# Side-chain replacements in an antibody Fv against a Lactobacillus DeoR-like protein

The target was the DeoR-like transcriptional repressor C-terminal sensor domain-containing protein from Lactobacillus.

Target sequence: MIEYVKHFIATHFFSKFHARLAFIYPSTITTDGLYMADVEQTQIKRIMLVNSNIVLALIDHTKFNNNNDFVKLCDLDYLDYVITDRPISDDTILQALKKNRVNIIYKKLGGIL

Starting Fv, with heavy (HC) and light (LC) chains each numbered sequentially: VH: QVQLQESGPGLVKPSETLSLTCTVSGFSISDYDLHWVRQAPGKGLEWLGVIYEFGKTDYNTPFTSRLTISVDTSKNQFSLKLSSVTAADTAVYYCARADVSALNHWGQGTLVTVSS VL: EIVLTQSPDFQSVTPKEKVTITCRASQSVGLFLHWYQQKPDQSPKLLIKHANKLNSGIPSRFSGSGSGTDFTLTINSLEAEDAATYYCQQTLESPLTFGQGTKLEIK

Structure prediction before any mutation:
């Protein structure tokens, strides 16, 4: 049943788009990837990131390495940009993002939207 | 650090059940879709089935009556059972992890021979 | 079932040349098309995901293009270590399917 829903969304919405940018608001970013709050959002966002040329994650400095029961969206190598409000202080996250060639932009998140 | 490893008997008699286990490390199996793929000697890759991170399974059409994929989250393992095997089931069996449908990590494969 | 047809089945190639392998799907798969490399007696290795995204750790001489039904894997400046069999895979629709494979050999 879940696969039929994924198939319908892919064939009718996202596979027909020439989407260039995907903005992701993850609940956390860890060295293992991006995480979302629930399964339904995760399934929809995976389709969006596949159909995009550029994937950007928007996240504030307090949400890195948040070890809650979130749902895995994807590995870090799907990201092109991380936009955050302060320089990343966690060296392990910083190194993981650099290893995956993720560009990091520091900007007030309230000013971005 | 991410590792998948197939284990199980290398020889199975016709009509019996082939049973394989994939033991994983470096990731939580609840974060990913987990696949079984096989390759008969000298042939191409054949998808057998998947267990989704949500617990549902999906099997390739010829295998729907014979194949069971299951997971044991406490052991970080998932398994394959293929019943009523014949010589046509002789192959290298791979377990693999998907990330957004792409199989980005594979086990080393294990050869299973079906022979009297 | 979506059938993937690769071309060519076999190609003998000279090092440092550009190599192009095609994959045609019997119906649209959007961008849910992946490329794998398999060397003798080894597991497949993911090269290109979602038609055109280079997998982590893969040399930049590999690239992918296309969408829908027509896809291309390109190796720019072939190296001897690139001798292998290459498979495309679609993951839009169950059953998930692989192409028949393209074997590259070095002259």
């Amino acid at each position: 049943m879940i696969e039929y829903v994924k198939h319908f969304i892919a064939t009718h919405f996202f596979s027909k788009f020439h989407a260039r940018l995907a903005f992701i608001y993850p609940s956390t970013i860890t060295t293992d990837g991006l995480y979302m709050a629930d399964v339904e959002q995760t399934q929809i966002k995976r389709i969006m990131l596949v159909n995009s040329n550029i994937v950007l994650a928007l996240i504030d400095h307090t949400k890195f390495n948040n070890n809650n029961d979130f749902v895995k969206l994807c590995d870090l190598d799907y990201l092109d940009y991380v936009i955050t409000d302060r320089p990343i202080s966690d060296d392990t996250i910083l190194q993981a993002l650099k290893k995956n060639r993720v560009n990091i932009i520091y900007k007030k998140l309230g000013g971005i939207l | 650090q991410v590792q998948l490893q197939e284990s199980g008997p290398g020889l199975v008699k016709p009509s019996e059940t082939l049973s394989l286990t994939c033991t994983v490390s470096g990731f939580s199996i609840s974060d990913y879709d987990l696949h079984w793929v096989r390759q008969a000697p000298g042939k191409g890759l054949e998808w057998l089935g998947v267990i989704y991170e949500f617990g549902k399974t999906d099997y390739n059409t010829p295998f729907t009556s014979r194949l069971t994929i299951s997971v044991d989250t406490s052991k970080n393992q998932f398994s394959l059972k293929l019943s009523s095997v014949t010589a046509a089931d002789t192959a290298v069996y791979y377990c693999a992890r998907a990330d957004v449908s792409a199989l980005n990590h594979w086990g080393q494969g294990t050869l299973v021979t079906v022979s009297s | 079932e979506i059938v993937l047809t690769q071309s060519p089945d076999f190609q003998s190639v000279t090092p440092k040349e550009k190599v192009t392998i095609t994959c045609r799907a019997s119906q649209s798969v959007g961008l849910f098309l992946h490329w794998y490399q398999q060397k003798p007696d080894q597991s497949p290795k993911l090269l290109i995901k979602h038609a055109n995204k280079l997998n982590s750790g893969i040399p930049s001489r590999f690239s992918g293009s296309g969408s829908g039904t027509d896809f291309t894997l390109t190796i720019n400046s072939l190296e001897a270590e690139d001798a292998a069999t290459y498979y495309c895979q679609q993951t839009l629709e169950s059953p998930l399917t692989f192409g028949q494979g393209t074997k590259l050999e070095i002259k």

All structures and binding effects described here were predicted by computation, and none was measured.

## The second hypervariable loops and the acidic patch

Trial 1 made the replacement HC F54N in CDR-H2, where the phenylalanine had rested against the target's helical residues V39 and Q43. The variant ranked lower than the starting design, which remained the baseline. It could not be placed reliably on the target, but a small amide plausibly covered V39 less well than the ring had in this pose.

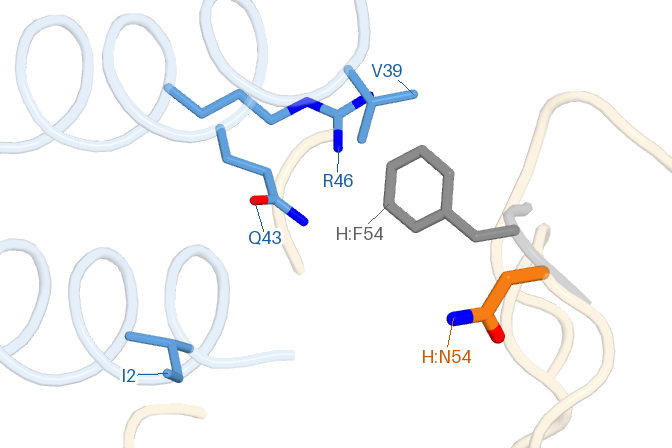
HC F54N beside target I2, V39, Q43 and R46, with the old side chain gray, the new one orange and target residues blue. Throughout, dashed lines are the polar contacts of just the one model drawn; the discussion ignores those that don't recur across predictions.

Trial 2 introduced LC H50E/N55R in CDR-L2. The histidine had contacted target V50 and Y78, hydrogen bonding to the latter, while the asparagine only grazed target D77. Predicted affinity fell. No dependable structure emerged, although a carboxylate would be expected to sit poorly on a largely nonpolar surface near D77.

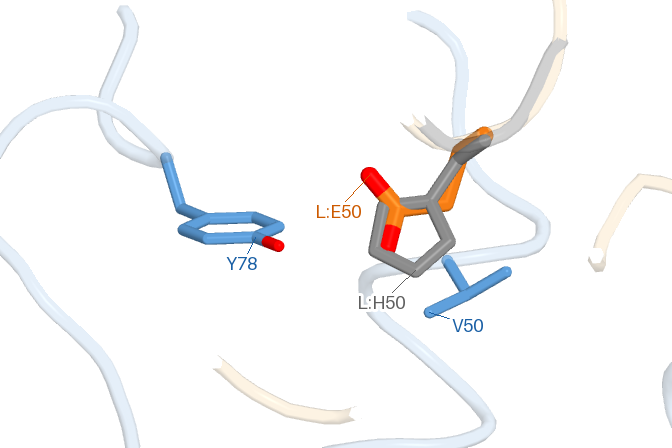
LC H50E with target V50 and Y78, the variant superimposed on the baseline pose.

In trial 3, HC F54N/N104D altered both the ring lying on target V39 and Q43 and a CDR-H3 asparagine that hydrogen bonded to target D75. By the model, this design was less likely to bind, and its contacts were unresolved. Aspartate may have been repelled by D75, but HC F54N had already been unfavorable alone and could account for the result.

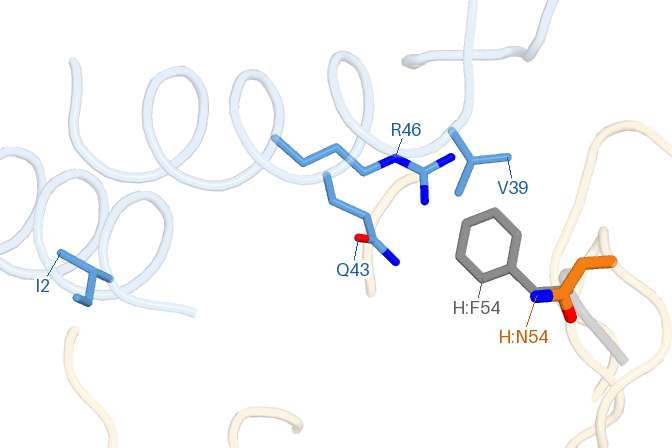
HC F54N, from the paired replacement, with target I2, V39, Q43 and R46.

Trial 4 combined HC R97N/LC H50I. The CDR-H3 arginine had formed a salt bridge with target D75, and the histidine had lain against target V50 and Y78. The predicted effect was negative, with no trustworthy pose. Asparagine could not supply the charge, nor isoleucine the hydrogen bond to Y78, so either loss might have been responsible.

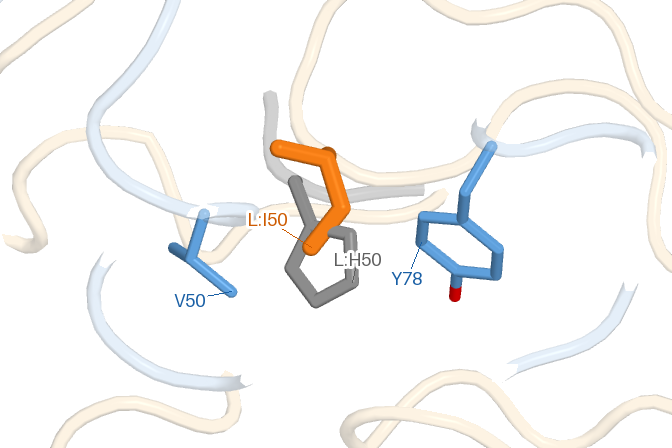
LC H50I next to target V50 and Y78.

Trial 5 tested HC D99H alone. This CDR-H3 aspartate had touched target C74 and D75, hydrogen bonded to the D75 backbone and bonded through its own backbone to Y78, although its charge lay close to those of target D75 and D77. The variant ranked lower, leaving the starting design as the baseline. Its geometry was uncertain; perhaps the ring fitted the site too poorly to profit from removal of the charge.

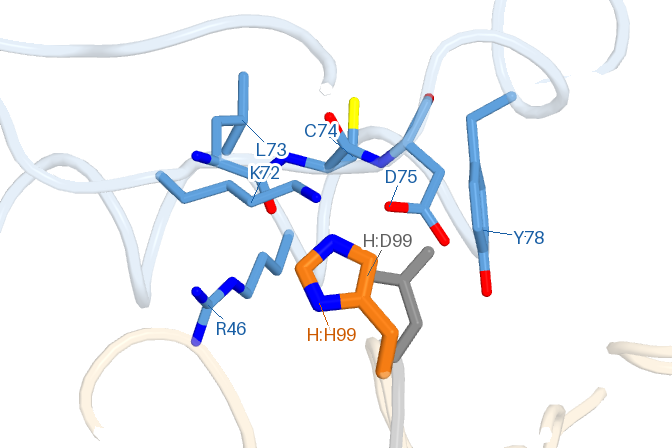
HC D99H among target R46, K72, L73, C74, D75 and Y78.

## The light chain around target V50 and D77

Trial 6 made the CDR-L1 replacement LC F32Y, at a ring that leaned on target V50. Predicted affinity rose, and the variant became the baseline. Tyrosine kept the V50 contact without an identifiable new hydrogen bond, so the contacts did not explain the gain. Its hydroxyl may simply have suited a partly exposed position.

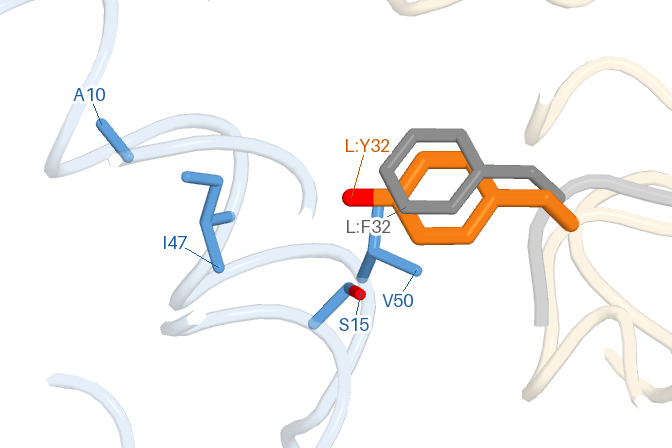
LC F32Y with target A10, S15, I47 and V50.

Two lysines were exchanged in trial 7, LC K49V/K53N. The framework residue LC K49 had formed a salt bridge with target D77 and contacted Y78, while LC K53 in CDR-L2 had hydrogen bonded to the backbone of target S52. The design ranked far lower and could not be positioned with confidence. Removing two long, positive side chains near an acidic surface was a likely cause, though their shares could not be separated.

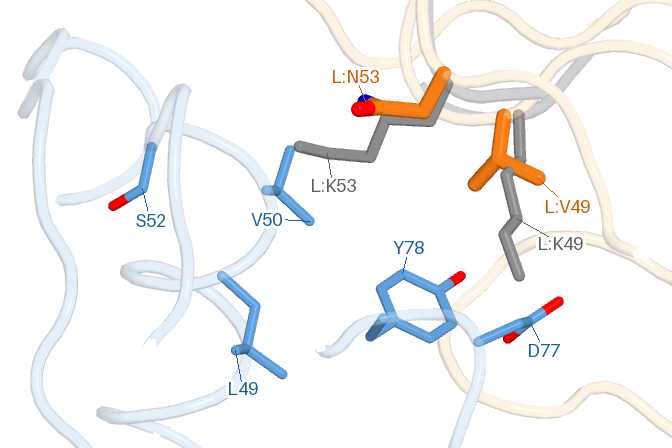
LC K49V/K53N overlaid on the baseline pose, with target L49, V50, S52, D77 and Y78.

Trial 8, LC K53I/S56H, changed the lysine bonded to the target S52 backbone and a CDR-L2 serine that touched target D77. The predicted effect was strongly negative. No reliable contacts could be assigned, but an isoleucine side chain cannot donate a hydrogen bond, and histidine may have crowded D77. This trial and the previous one both implicated LC K53 without isolating it.

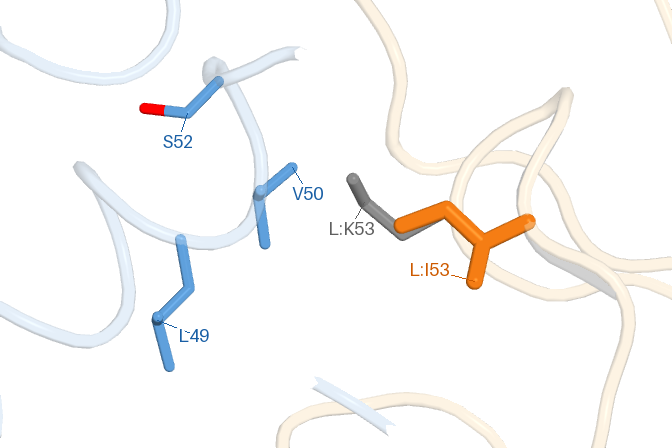
LC K53I near target L49, V50 and S52, the variant laid onto the baseline pose.

## CDR-H2 and the center of CDR-H3

Trial 9 repeated HC F54N on the baseline carrying LC F32Y, in which HC F54 only brushed target V39 and Q43. Predicted affinity was essentially unchanged, and the replacement was not kept. The asparagine made no persistent contact. The contrast with trial 1 suggested that the ring mattered only when the pose seated it firmly against the target.

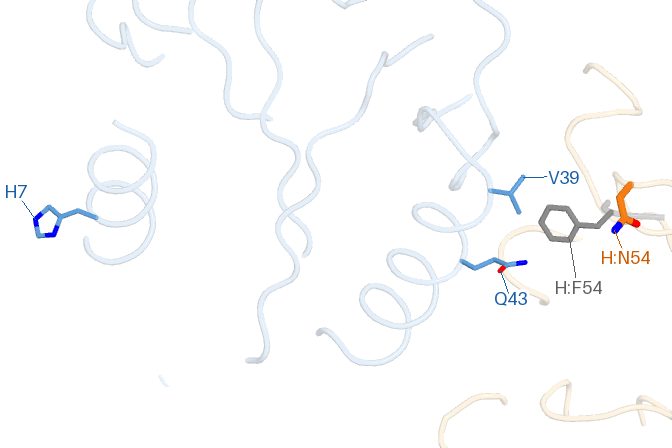
HC F54N with target H7, V39 and Q43.

Trial 10 paired HC V100P/LC Y32F. The CDR-H3 valine had nestled among target R46, C74 and Y78, and the tyrosine had covered target V50. By the model, the variant was much less likely to bind, and no clear pose was obtained. Reversing trial 6 probably explained part of the loss, while proline, which restricts the backbone and lacks an amide hydrogen, may have distorted CDR-H3.

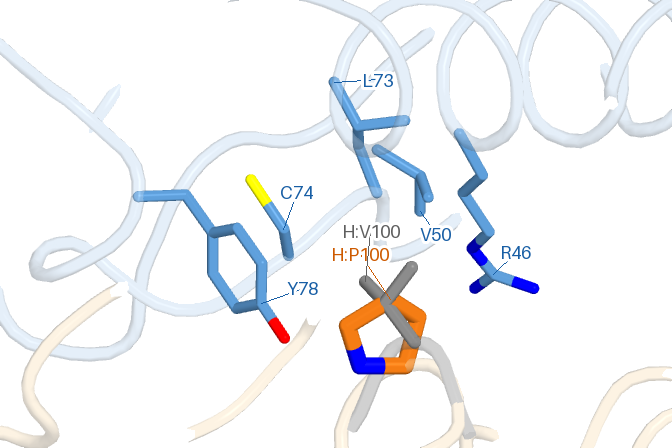
HC V100P superimposed on the baseline pose, with target R46, V50, L73, C74 and Y78.

In trial 11, HC F54H/D99N replaced the ring that skimmed target V39 and Q43 and the aspartate lying near target D75 and D77. The design ranked higher, and both replacements entered the baseline. HC H54 had no stable contact. HC N99 kept the backbone-mediated bonds to D75 and Y78, lay against both residues, and added hydrogen bonds to the D75 and D77 side chains. An amide of nearly the same shape had apparently turned repulsion into hydrogen bonding, making it the likelier source of the gain, although it was not tested alone.

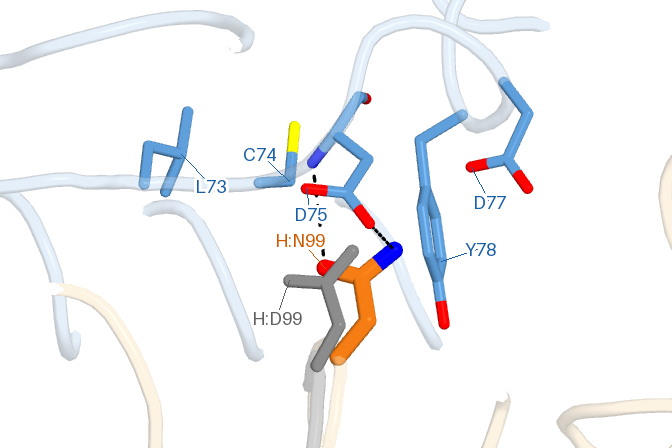
HC D99N with target L73, C74, D75, D77 and Y78.

Trial 12 made the replacement HC N99R, at the asparagine now bonded to target D75, D77 and Y78. Predicted affinity fell sharply, and the model did not settle on an arrangement. A positive charge might seem suited to two aspartates, but this result and the histidine of trial 5 suggested that the site had room only for a compact side chain.

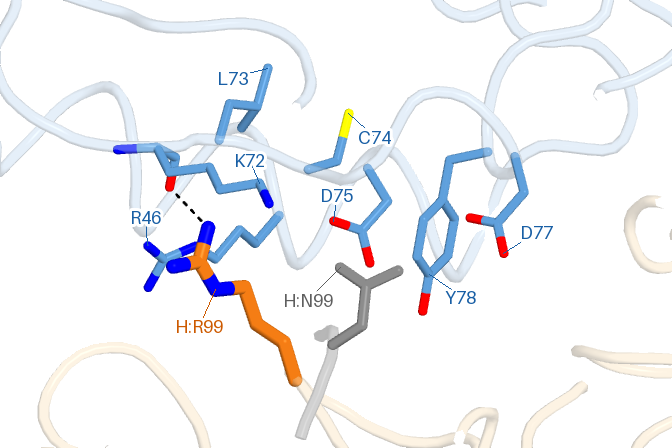
HC N99R among target R46, K72, L73, C74, D75, D77 and Y78.

## The aromatic residues of CDR-L1 and CDR-H1

Trial 13 introduced LC Y32W/K49L, changing the tyrosine on target V50 and the lysine that paired with target D77 and touched Y78. The variant ranked far below the baseline and had no credible pose. As in trial 7, the salt bridge could no longer form, but the bulk of tryptophan may also have contributed.

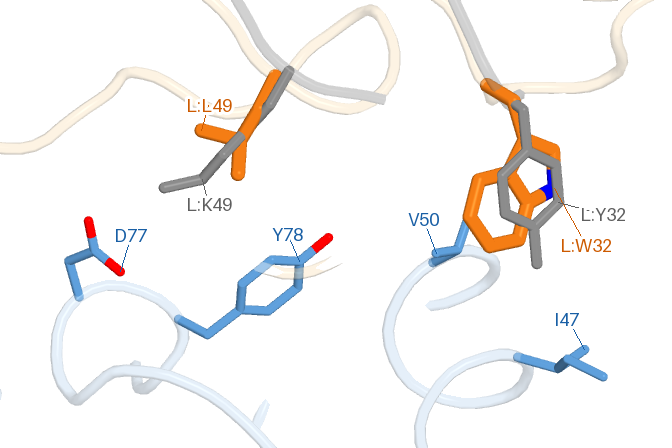
LC Y32W/K49L with target I47, V50, D77 and Y78.

Trial 14 altered adjacent CDR-L1 residues with LC L31Y/Y32V. The leucine had contacted target V50 and N51, and the tyrosine V50. The predicted effect was again strongly negative. The new contacts could not be established; a ring moved one position along the loop may have been unable to cover the same part of the target helix.

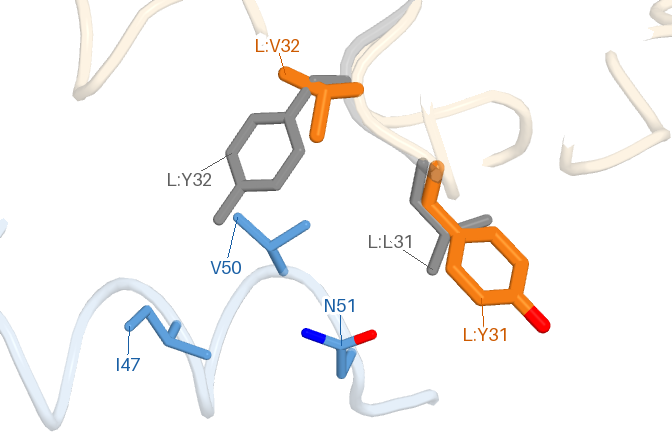
LC L31Y/Y32V laid onto the baseline pose, with target I47, V50 and N51.

Trial 15 changed only the tyrosine on target V50, through LC Y32L. Predicted affinity dropped steeply. Leucine still reached V50, but the pose shifted. LC K49 gained packing and a backbone hydrogen bond at target D77, and LC K53 bonded to the target N53 backbone. Meanwhile, HC D31 lost its bond to target Y35, HC Y32 its packing against D75, and HC V100 its contact with R46. The flat ring therefore seemed to help orient the whole Fv in a way that hydrophobicity alone did not.

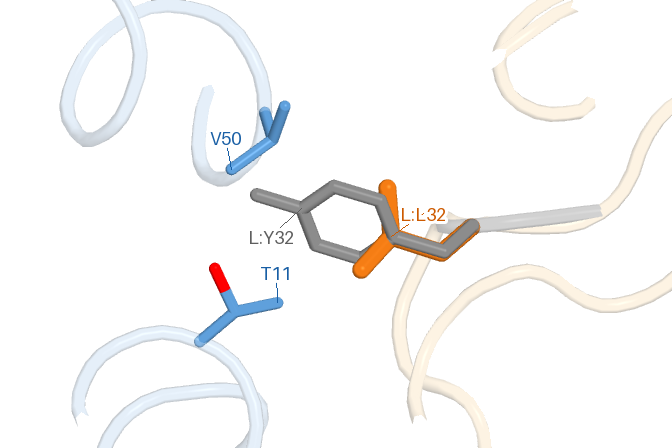
LC Y32L with target T11 and V50, the previous binder laid onto the new pose.

Trial 16 applied HC Y32F in CDR-H1, where the tyrosine had hydrogen bonded to target K72 and D75 and rested against D75. The model judged this design far less likely to bind, and the baseline from trial 11 stood. Phenylalanine merely lay against K72. HC D31 lost its contacts with target Y35 and K72, HC V100 lost target C74, and HC R97 came near the like charge of K72, while LC S56 gained a bond to target N100. The hydroxyl appeared to organize the surrounding polar network.

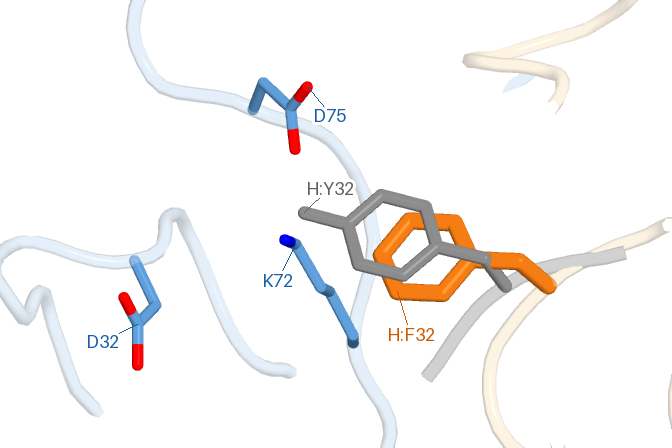
HC Y32F with target D32, K72 and D75.

## CDR-H3 and the helix bearing target R46

Trial 17 introduced HC S101F/L103M at two CDR-H3 positions that had lacked any consistent target contact. Predicted affinity rose, and both replacements were retained. HC F101 lay against target R46 and V50, whereas HC M103 made no lasting contact. Elsewhere, HC H54 reached target V39, HC V100 reached L49, and LC K53 bonded to the L49 backbone. The hydrogen bonds from HC N104 to target D75 and from LC H50 to target Y78 were lost, as was the contact of LC S56 with target D77. Added nonpolar burial by the ring was the most plausible explanation, although an indirect contribution from methionine could not be excluded.

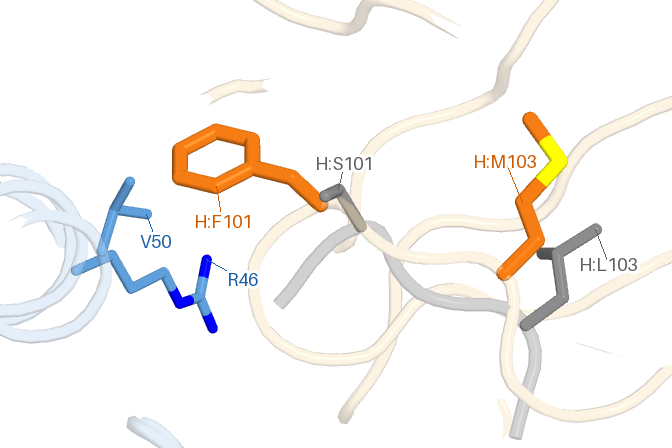
HC S101F/L103M with target R46 and V50.

## The interface as a whole

The highest-ranked design carried HC F54H/D99N/S101F/L103M and LC F32Y. It ranked far above the starting design, and its interface was predicted with moderate confidence.

Final sequence: VH: QVQLQESGPGLVKPSETLSLTCTVSGFSISDYDLHWVRQAPGKGLEWLGVIYEHGKTDYNTPFTSRLTISVDTSKNQFSLKLSSVTAADTAVYYCARANVFAMNHWGQGTLVTVSS VL: EIVLTQSPDFQSVTPKEKVTITCRASQSVGLYLHWYQQKPDQSPKLLIKHANKLNSGIPSRFSGSGSGTDFTLTINSLEAEDAATYYCQQTLESPLTFGQGTKLEIK

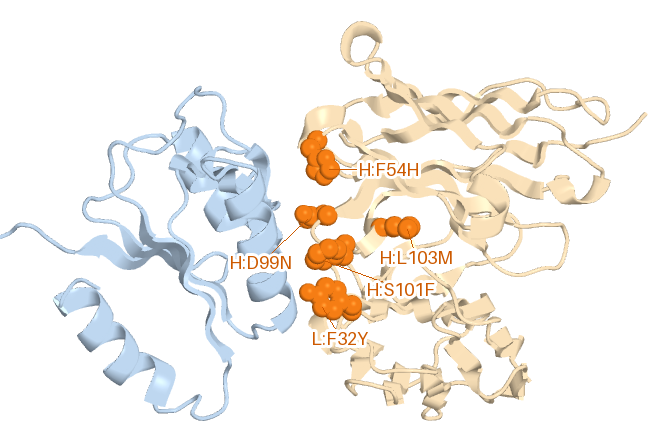
The final complex, with the target pale blue, the binder pale orange and side chains that differ from the start as orange spheres.

Around target K72, D75 and D77, the predictions favored well-placed hydrogen bond donors: a tyrosine with its hydroxyl at HC 32 and a compact, neutral amide at HC 99. Positive charge appeared useful at HC R97 and LC K49, which formed salt bridges, and LC K53 supplied bonds to the target backbone, although these three were only ever replaced alongside other residues.

On the surface formed by target R46, L49, V50, C74 and Y78, the predictions favored nonpolar and aromatic cover. Tyrosine at LC 32 had the most direct support, with valine at HC 100, phenylalanine at HC 101 and histidine at LC 50 supported by paired replacements. HC 54 was more peripheral, and its value depended on the background.

The changes to avoid, by the model, were larger side chains at HC 99, an aliphatic residue at LC 32 and loss of the HC Y32 hydroxyl. Less directly, the predictions also disfavored removing the interface lysines, adding acids near target D75 and D77, and placing proline at HC 100.